Interviewer: A tyrosine on an exposed strand sits at the heart of this site on a bacterial LysM domain-containing protein, the target of our 63-residue minibinder.

The target sequence is: MEGELKKLKIEAYASIDYGESDKIGEFQVMFNPSTYSRKYEIKYDSASGKGTTGSNQKFELIPPQEYSFDFLFDGTGASAGLQDVTETIERFLELAAKINSDTHRPNYLKISWGSLISECILKSAEISYTLFKPDGYPLRAKLKAIFAENVDDQKRAAEEGKNSPDLTHYRQVKKGDTLPLMAYRIYGNPAYYLEVAKANHLTNFRRLKVGDTLRFPPINQRAGL

The starting binder is: MEKRIFYHIILGNVIRIEGRSNEPIEVTVPDRPTPIIIKVDLEADPPGGRFFFDEEAAKKALQ

Co-folded model of the target and the binder:
């Protein structure tokens, strides 16, 4: 499909709200990565049976997800003179790795690649220089970028009133919703999806009906546990 | 095994690096909290331009 070249794009914003007026700039890769990896980890807190009130003090935290991409910067061949490797790497680092002088915070990034959309920050960058021009400037490099998803900021926004876990919430299922994702938005912990499934009498929570309204009750995490 | 001192021009800075050829080396760039790691083949003689064995040469090249 011509005209549907979907290159990986990174947009930087000064605010966690990702408002268009806060957009600082964007960076498009020279080449789409051939692969990427996503780190996903679930941790259980077994301390609930010691020094706490009861059996339902289990805490399942999904840590922030990480994406790892290997970006190729290549100034050889047919691409010679189109993009300078050094300048392109520095554009990426200025956008993603520098403290914003106005906000004194790292820029908030949005990665877009086909159906992949991730709101994140750059966690680290490893630059491997592999080929040089005779004058000593890089002609080819690989940059391994690790991004961390902005999970903690999403949880903070939910706690600031819109998704308070102390209130009953009603949410309509939208295309692409999963019960763990919806529970994470409200309770800050996706593991509570089981309590939501029980509260809505769901027998198959993997097949949510788009358009159905689900009840998200208060979850008692204290003395009633 | 044979560590070397070299200088890299990056983000408007001359950064002093001590490490081995083709080894990942974490560097500190002013005003950049994000860890940046550099890996370069020093056995092919640092080409100049962006890598130098002499600090003054790197500073001149930055100007």
């Amino acid at each position: 499909m011509e005209g549907e070249l979907k290159k990986l794009k990174i947009e930087a914003y000064a605010s966690i709200d990702y408002g268009e007026s806060d957009k600082i700039g964007e960076f498009q890769v020279m080449f789409n990565p051939s692969t990427y990896s996503r780190k996903y980890e679930i941790k259980y807190d077994s301390a609930s049976g010691k020094g706490t009130t009861g059996s339902n003090q289990k805490f399942e935290l999904i840590p922030p997800q990480e994406y790892s991409f290997d970006f190729l910067f290549d100034g050889t061949g047919a691409s010679a003179g189109l993009q300078d490797v050094t300048e392109t790497i520095e554009r990426f680092l200025e956008l993603a790795a520098k403290i914003n002088s106005d906000t004194h915070r790292p820029n908030y990034l949005k990665i877009s690649w086909g159906s992949l959309i991730s709101e994140c920050i750059l966690k680290s960058a490893e630059i491997s220089y592999t080929l040089f021009k005779p004058d000593g400037y890089p002609l080819r490099a690989k940059l391994k970028a690790i991004f961390a998803e902005n999970v903690d900021d999403q949880k903070r926004a939910a706690e600031e009133g819109k998704n308070s876990p102390d209130l009953t919430h009603y949410r309509q299922v939208k295309k692409g919703d999963t019960l763990p994702l919806m529970a994470y938005r409200i309770y800050g912990n996706p593991a509570y999806y089981l309590e939501v499934a029980k509260a809505n009498h769901l027998t198959n929570f993997r097949r949510l009906k788009v358009g159905d309204t689900l009840r998200f009750p208060p979850i008692n995490q204290r003395a009633g546990l | 095994m044979e560590k070397r001192i070299f200088y890299h021009i990056i983000l408007g800075n001359v950064i002093r690096i001590e490490g081995r050829s083709n080894e990942p080396i974490e560097v500190t760039v002013p005003d950049r909290p994000t860890p940046i790691i550099i890996k370069v083949d020093l056995e092919a003689d640092p080409p100049g331009g962006r890598f130098f064995f002499d600090e003054e040469a790197a500073k001149k090249a930055l100007q």

How do they meet?

Designer: That tyrosine, target Tyr129, touches binder His8, Ile38, Val40 and Phe51. The binder's third strand pairs with the target's backbone from Ala125 to Tyr129, and loops reach out on either side. All structures and binding effects here are computed estimates, untested by experiment. Each mutant is compared with the baseline, the best design so far.

Interviewer: Characterise the binding outcome of R50N.

Designer: Greatly impaired binding is predicted. Binder Arg50, in a loop, lies against target Thr86, Tyr137 and Pro138. With asparagine, no reliable bound arrangement emerges. The starting interface may depend on the longer side chain's reach.

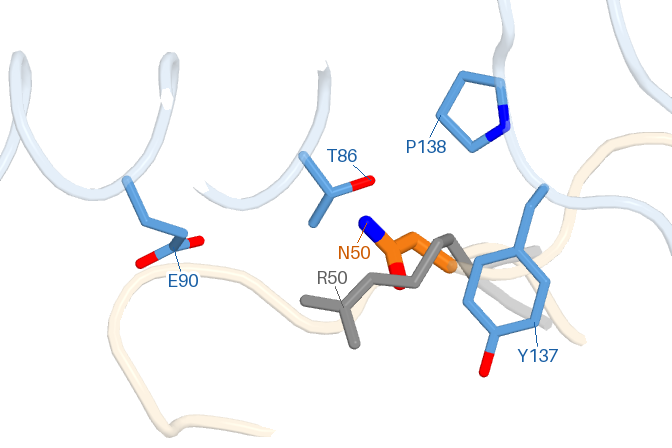
R50N near target Thr86, Glu90, Tyr137 and Pro138, with the old side chain gray, the new one orange and target residues blue. These views use one predicted model apiece and draw its polar contacts as dashes; the text counts only contacts that most of the models share.

Interviewer: Would P24N be worth keeping for binding?

Designer: No, predicted binding declines sharply, and the binder's placement becomes uncertain. Its Pro24 only grazes target Glu126, so contacts explain little. Proline restricts the backbone and perhaps holds this loop in shape.

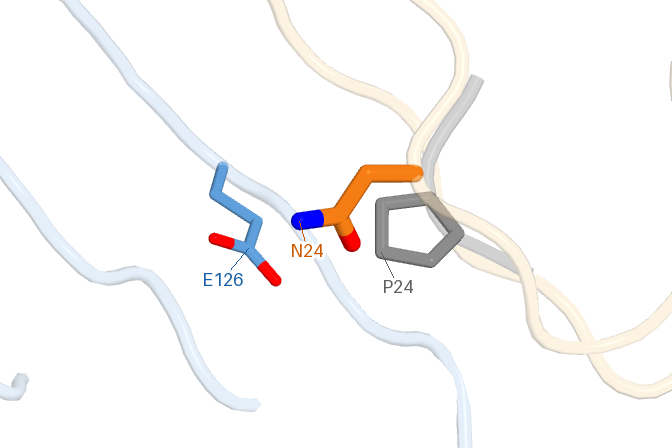
P24N beside target Glu126.

Interviewer: Briefly, I36R and binding?

Designer: It impairs modelled binding severely. Binder Ile36, on the third strand, lightly brushes target Ala125 and Ile127, and the mutant has no dependable docking position. A long, charged side chain probably suits those nonpolar neighbours poorly.

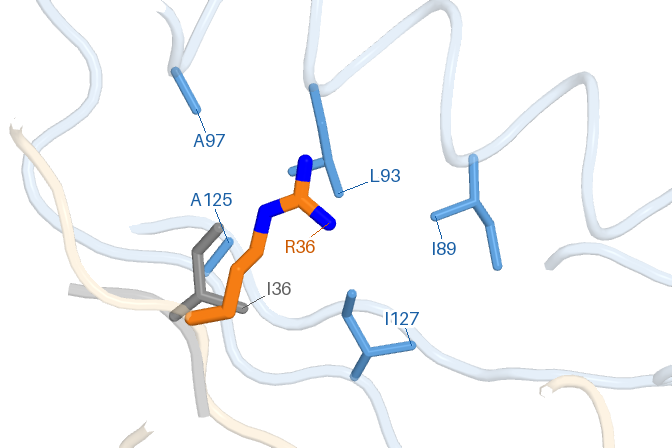
I36R laid onto the earlier design's pose, near target Ile89, Leu93, Ala97, Ala125 and Ile127.

Interviewer: How's binding affected by G48E?

Designer: Very negatively, the prediction says. Binder Gly48 skims target Asp135 and Gly136, while glutamate yields no convincing complex. The loop may need glycine's backbone freedom, or the new charge may repel Asp135.

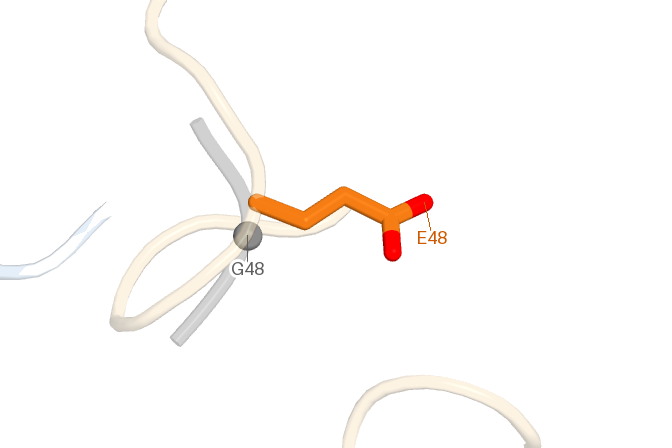
G48E, with no target residue close enough to be drawn.

Interviewer: What is the binding outcome of I38L?

Designer: Much weaker predicted binding. Binder Ile38 rests on target Ile127 and Tyr129, but the leucine mutant cannot be placed with confidence. Both side chains are equally large and hydrophobic, so shape is the likely issue: isoleucine branches next to the backbone, which favors a strand.

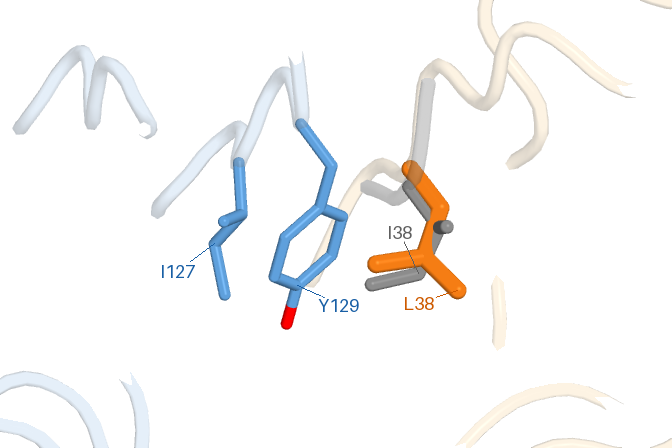
I38L laid onto the earlier design's pose, beside target Ile127 and Tyr129.

Interviewer: If I37F were adopted, would it be worth keeping?

Designer: Yes, predicted binding improves greatly. Like isoleucine, binder Phe37 makes backbone hydrogen bonds with target Ala125 and Ile127 and leans on Glu126. Binder Pro24 now settles against Glu126 too. The broad ring may cover the glutamate's carbon chain better, steadying the paired strands. I37F joins the baseline.

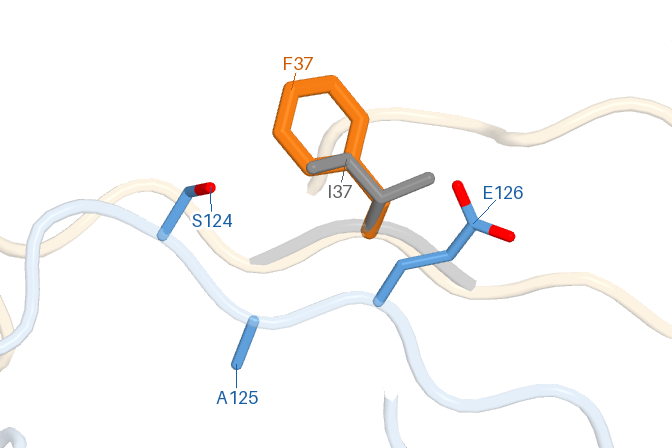
I37F beside target Ser124, Ala125 and Glu126.

Interviewer: In short, K39L and binding?

Designer: It is expected to impair it badly. Binder Lys39 pairs through its backbone with target Ile127 and Tyr129 and lies over Ser128. Leucine leaves no trustworthy bound structure. It could form the same backbone bonds, so I suspect this spot beside a polar serine prefers lysine's flexible, water-compatible side chain.

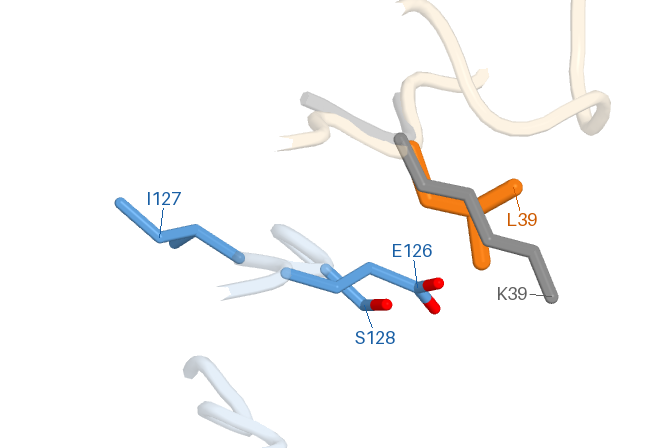
K39L laid onto the earlier design's pose, along target Glu126, Ile127 and Ser128.

Interviewer: How does R32Y affect binding?

Designer: Positively, by prediction. In a binder loop, Arg32 forms a salt bridge with target Glu94 and touches Ala97 and Lys98. Tyrosine gives up the bridge but spreads across Leu93, Glu94, Ala97 and Lys98, suggesting that covering this helix is worth more than the charge pair.

Nearby, binder Pro33 gains target Pro106, and binder Thr34 hydrogen-bonds to the Ala97 backbone while leaving target Ser124. Binder Leu11 loses touch with Glu94. R32Y is carried forward with I37F.

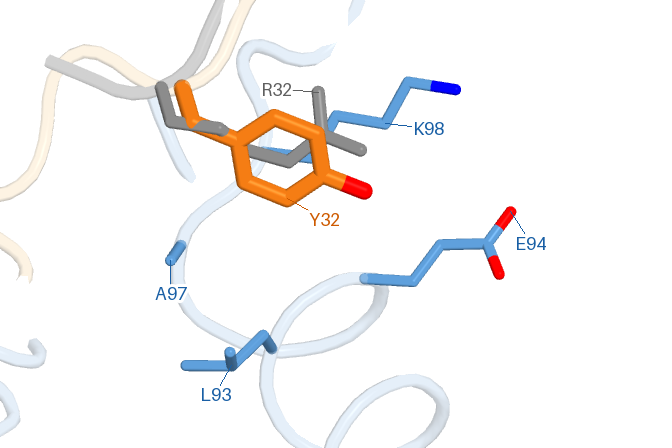
R32Y against target Leu93, Glu94, Ala97 and Lys98.

Interviewer: Describe the binding outcome of T34D.

Designer: Heavily impaired binding in the model. Binder Thr34 has that hydrogen bond and nestles against target Ala97 and Leu122. Aspartate makes only glancing contact with target Pro106, Leu122 and Lys123. A charged group is probably costly to shield from water in this partly nonpolar niche.

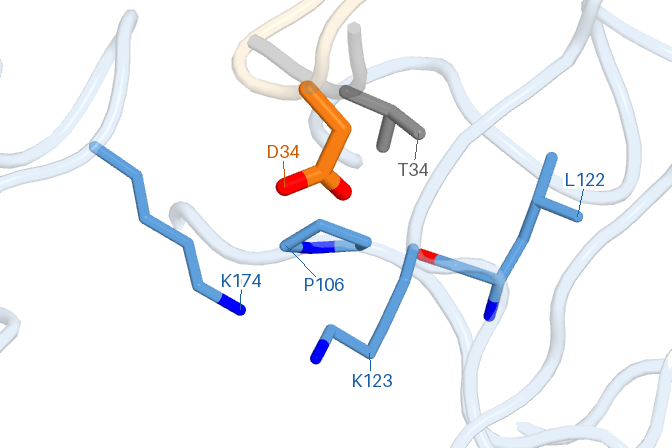
T34D with the old binder laid onto the new pose, near target Pro106, Leu122, Lys123 and Lys174.

Interviewer: Would Y32E be worth adopting?

Designer: No, computed binding falls steeply. Glutamate abandons tyrosine's contacts with target Leu93, Glu94 and Ala97, keeps Lys98, and reaches Ile99, hydrogen-bonding to its backbone. Binder Asp31 loses its own backbone bond to Ile99, and binder Ile10 and Leu11 rearrange their helix contacts. Lost ring coverage and repulsion from Glu94 are both plausible causes.

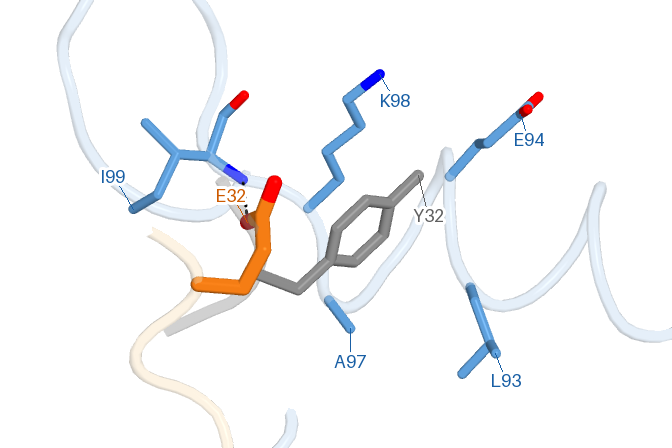
Y32E near target Leu93, Glu94, Ala97, Lys98 and Ile99.

Interviewer: Briefly, I9Y and binding?

Designer: Essentially no predicted effect. Neither residue at this position on the binder's first strand touches the target consistently. Binder Ile10 gains contact with target Thr86, and binder Arg50 a salt bridge with target Asp84, without evident benefit. The baseline keeps Ile9.

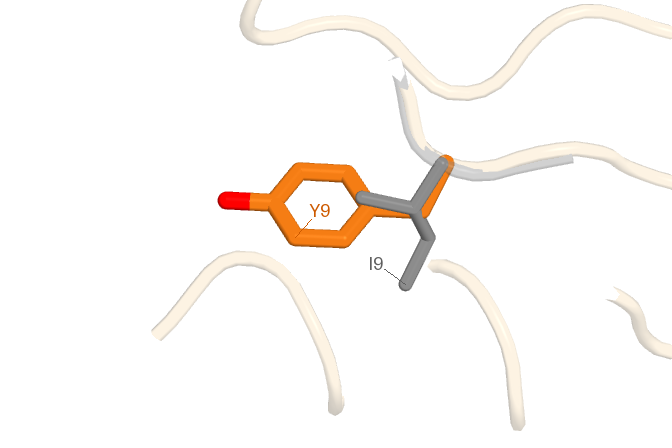
I9Y, with no target residue near enough to be drawn.

Interviewer: How's binding affected by D45M?

Designer: Favorably, in the prediction. Both residues at this binder loop position touch target Phe132, but flexible, nonpolar methionine is probably the better partner for an aromatic ring. Binder Pro46 also comes against target Phe132 and Pro134, and binder Ile10 against target Thr86. D45M enters the baseline.

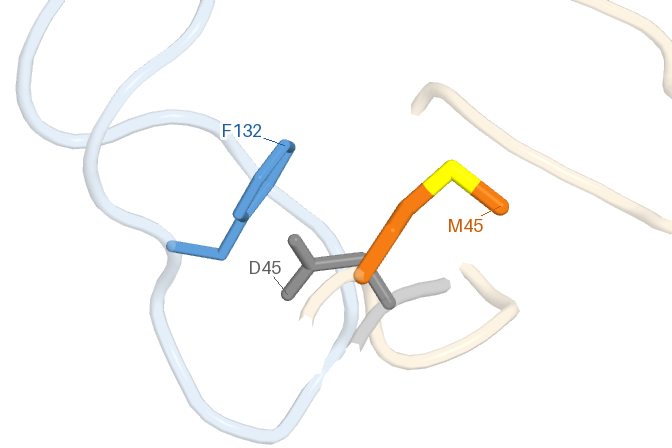
D45M beside target Phe132.

Interviewer: Characterise the outcome of R50N on this baseline.

Designer: Predicted binding is about unchanged. Binder Arg50 now forms salt bridges with target Asp84, Glu87 and Glu90. Asparagine loses them but hydrogen-bonds to target Thr86, keeping contact with Tyr137 and Pro138 and a backbone bond to Gly136. Binder Ile36 gains target Leu93, while binder Ile10 loses Thr86.

The same substitution is very damaging in the starting model, so the intervening changes may let the interface rely less on this side chain. Arg50 stays.

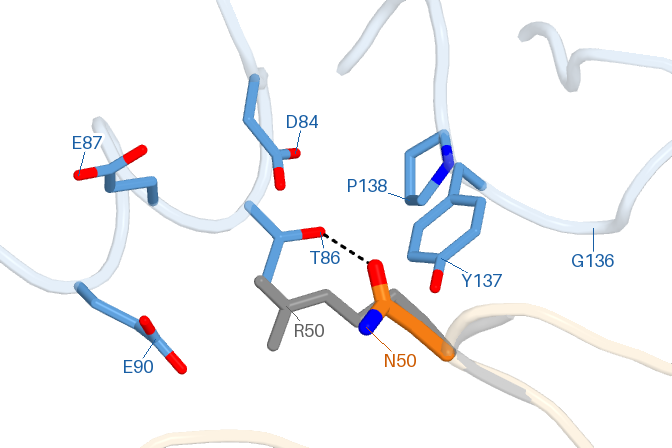
R50N among target Asp84, Thr86, Glu87, Glu90, Gly136, Tyr137 and Pro138.

Interviewer: If R50S were adopted, would it be worth keeping?

Designer: Not especially; modelled binding barely changes. Of arginine's contacts, serine retains only target Pro138 and the backbone bond to Gly136. Binder Ile10 loses target Thr86 and Glu90, and binder Pro46 trades target Pro134 for Gly136. The salt bridges again look dispensable here, and the baseline stands.

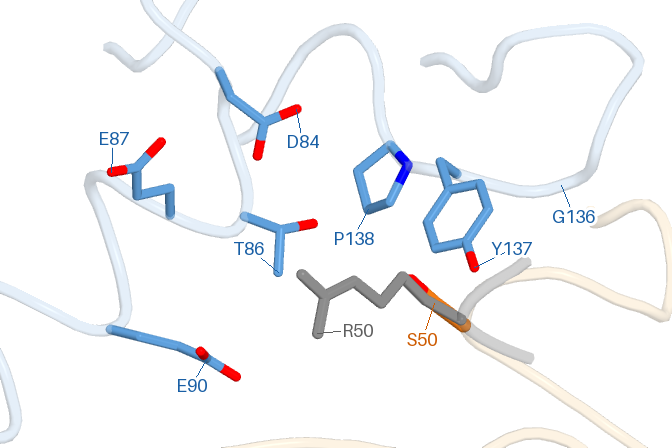
R50S among target Asp84, Thr86, Glu87, Glu90, Gly136, Tyr137 and Pro138.

Interviewer: T34L and binding?

Designer: No real effect is expected. Leucine loses threonine's hydrogen bond but keeps target Ala97 and Leu122 and adds Lys123 and Ser124. Binder Asp31 and Pro35 pick up target Lys98 and Ser124, respectively. Extra packing may offset the missing bond, which suggests aspartate's trouble here is its charge. Thr34 remains.

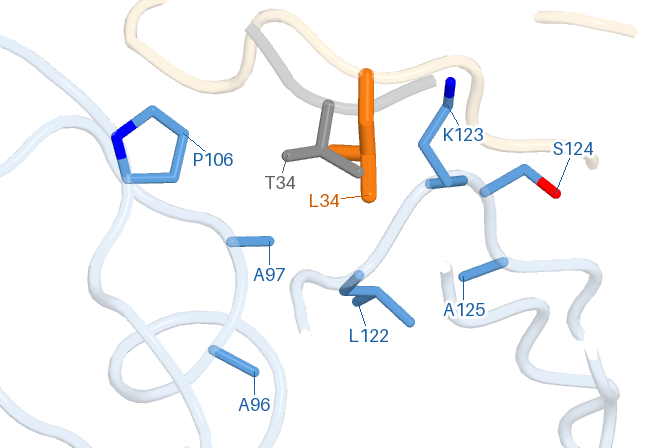
T34L near target Ala97, Pro106, Leu122, Lys123 and Ser124.

Interviewer: Which design comes out best overall?

Designer: R32Y/I37F/D45M, which has a confidently modelled interface and is predicted to bind far better than the start.

Its sequence is: MEKRIFYHIILGNVIRIEGRSNEPIEVTVPDYPTPIFIKVDLEAMPPGGRFFFDEEAAKKALQ

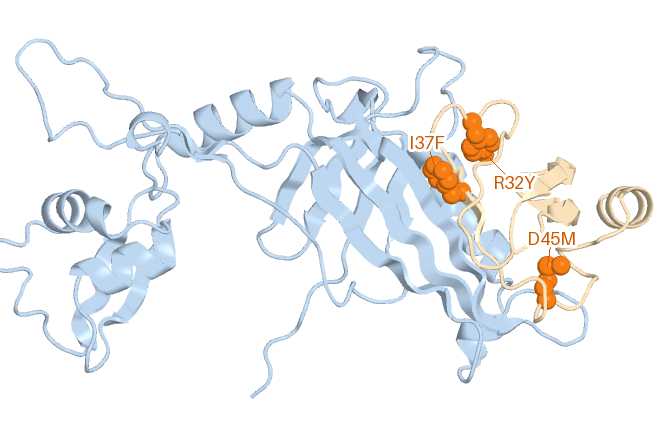
The whole final complex, with the target pale blue, the binder pale orange and the R32Y/I37F/D45M side chains as orange spheres.

Interviewer: What does this target want from a binder?

Designer: The predictions favor a strand paired with target Ala125 through Tyr129, carrying an aromatic ring at binder position 37, isoleucine at 38 and lysine at 39. On the flanks, they favor tyrosine at binder position 32 across the target helix, and nonpolar methionine at 45 against target Phe132. Binder His8 and Phe51 also meet target Tyr129, though no mutant probes them.

Binder position 34 accepts uncharged threonine or leucine. Position 50 tolerates smaller polar residues once the three kept substitutions are present, with its backbone bond to target Gly136 intact.

The predictions argue against acidic residues at binder positions 32, 34 and 48, arginine at 36, leucine at 38 or 39, and asparagine in place of Pro24. They also advise care with conservative swaps and with residues that hardly touch the target, since either may alter the shape the binder presents.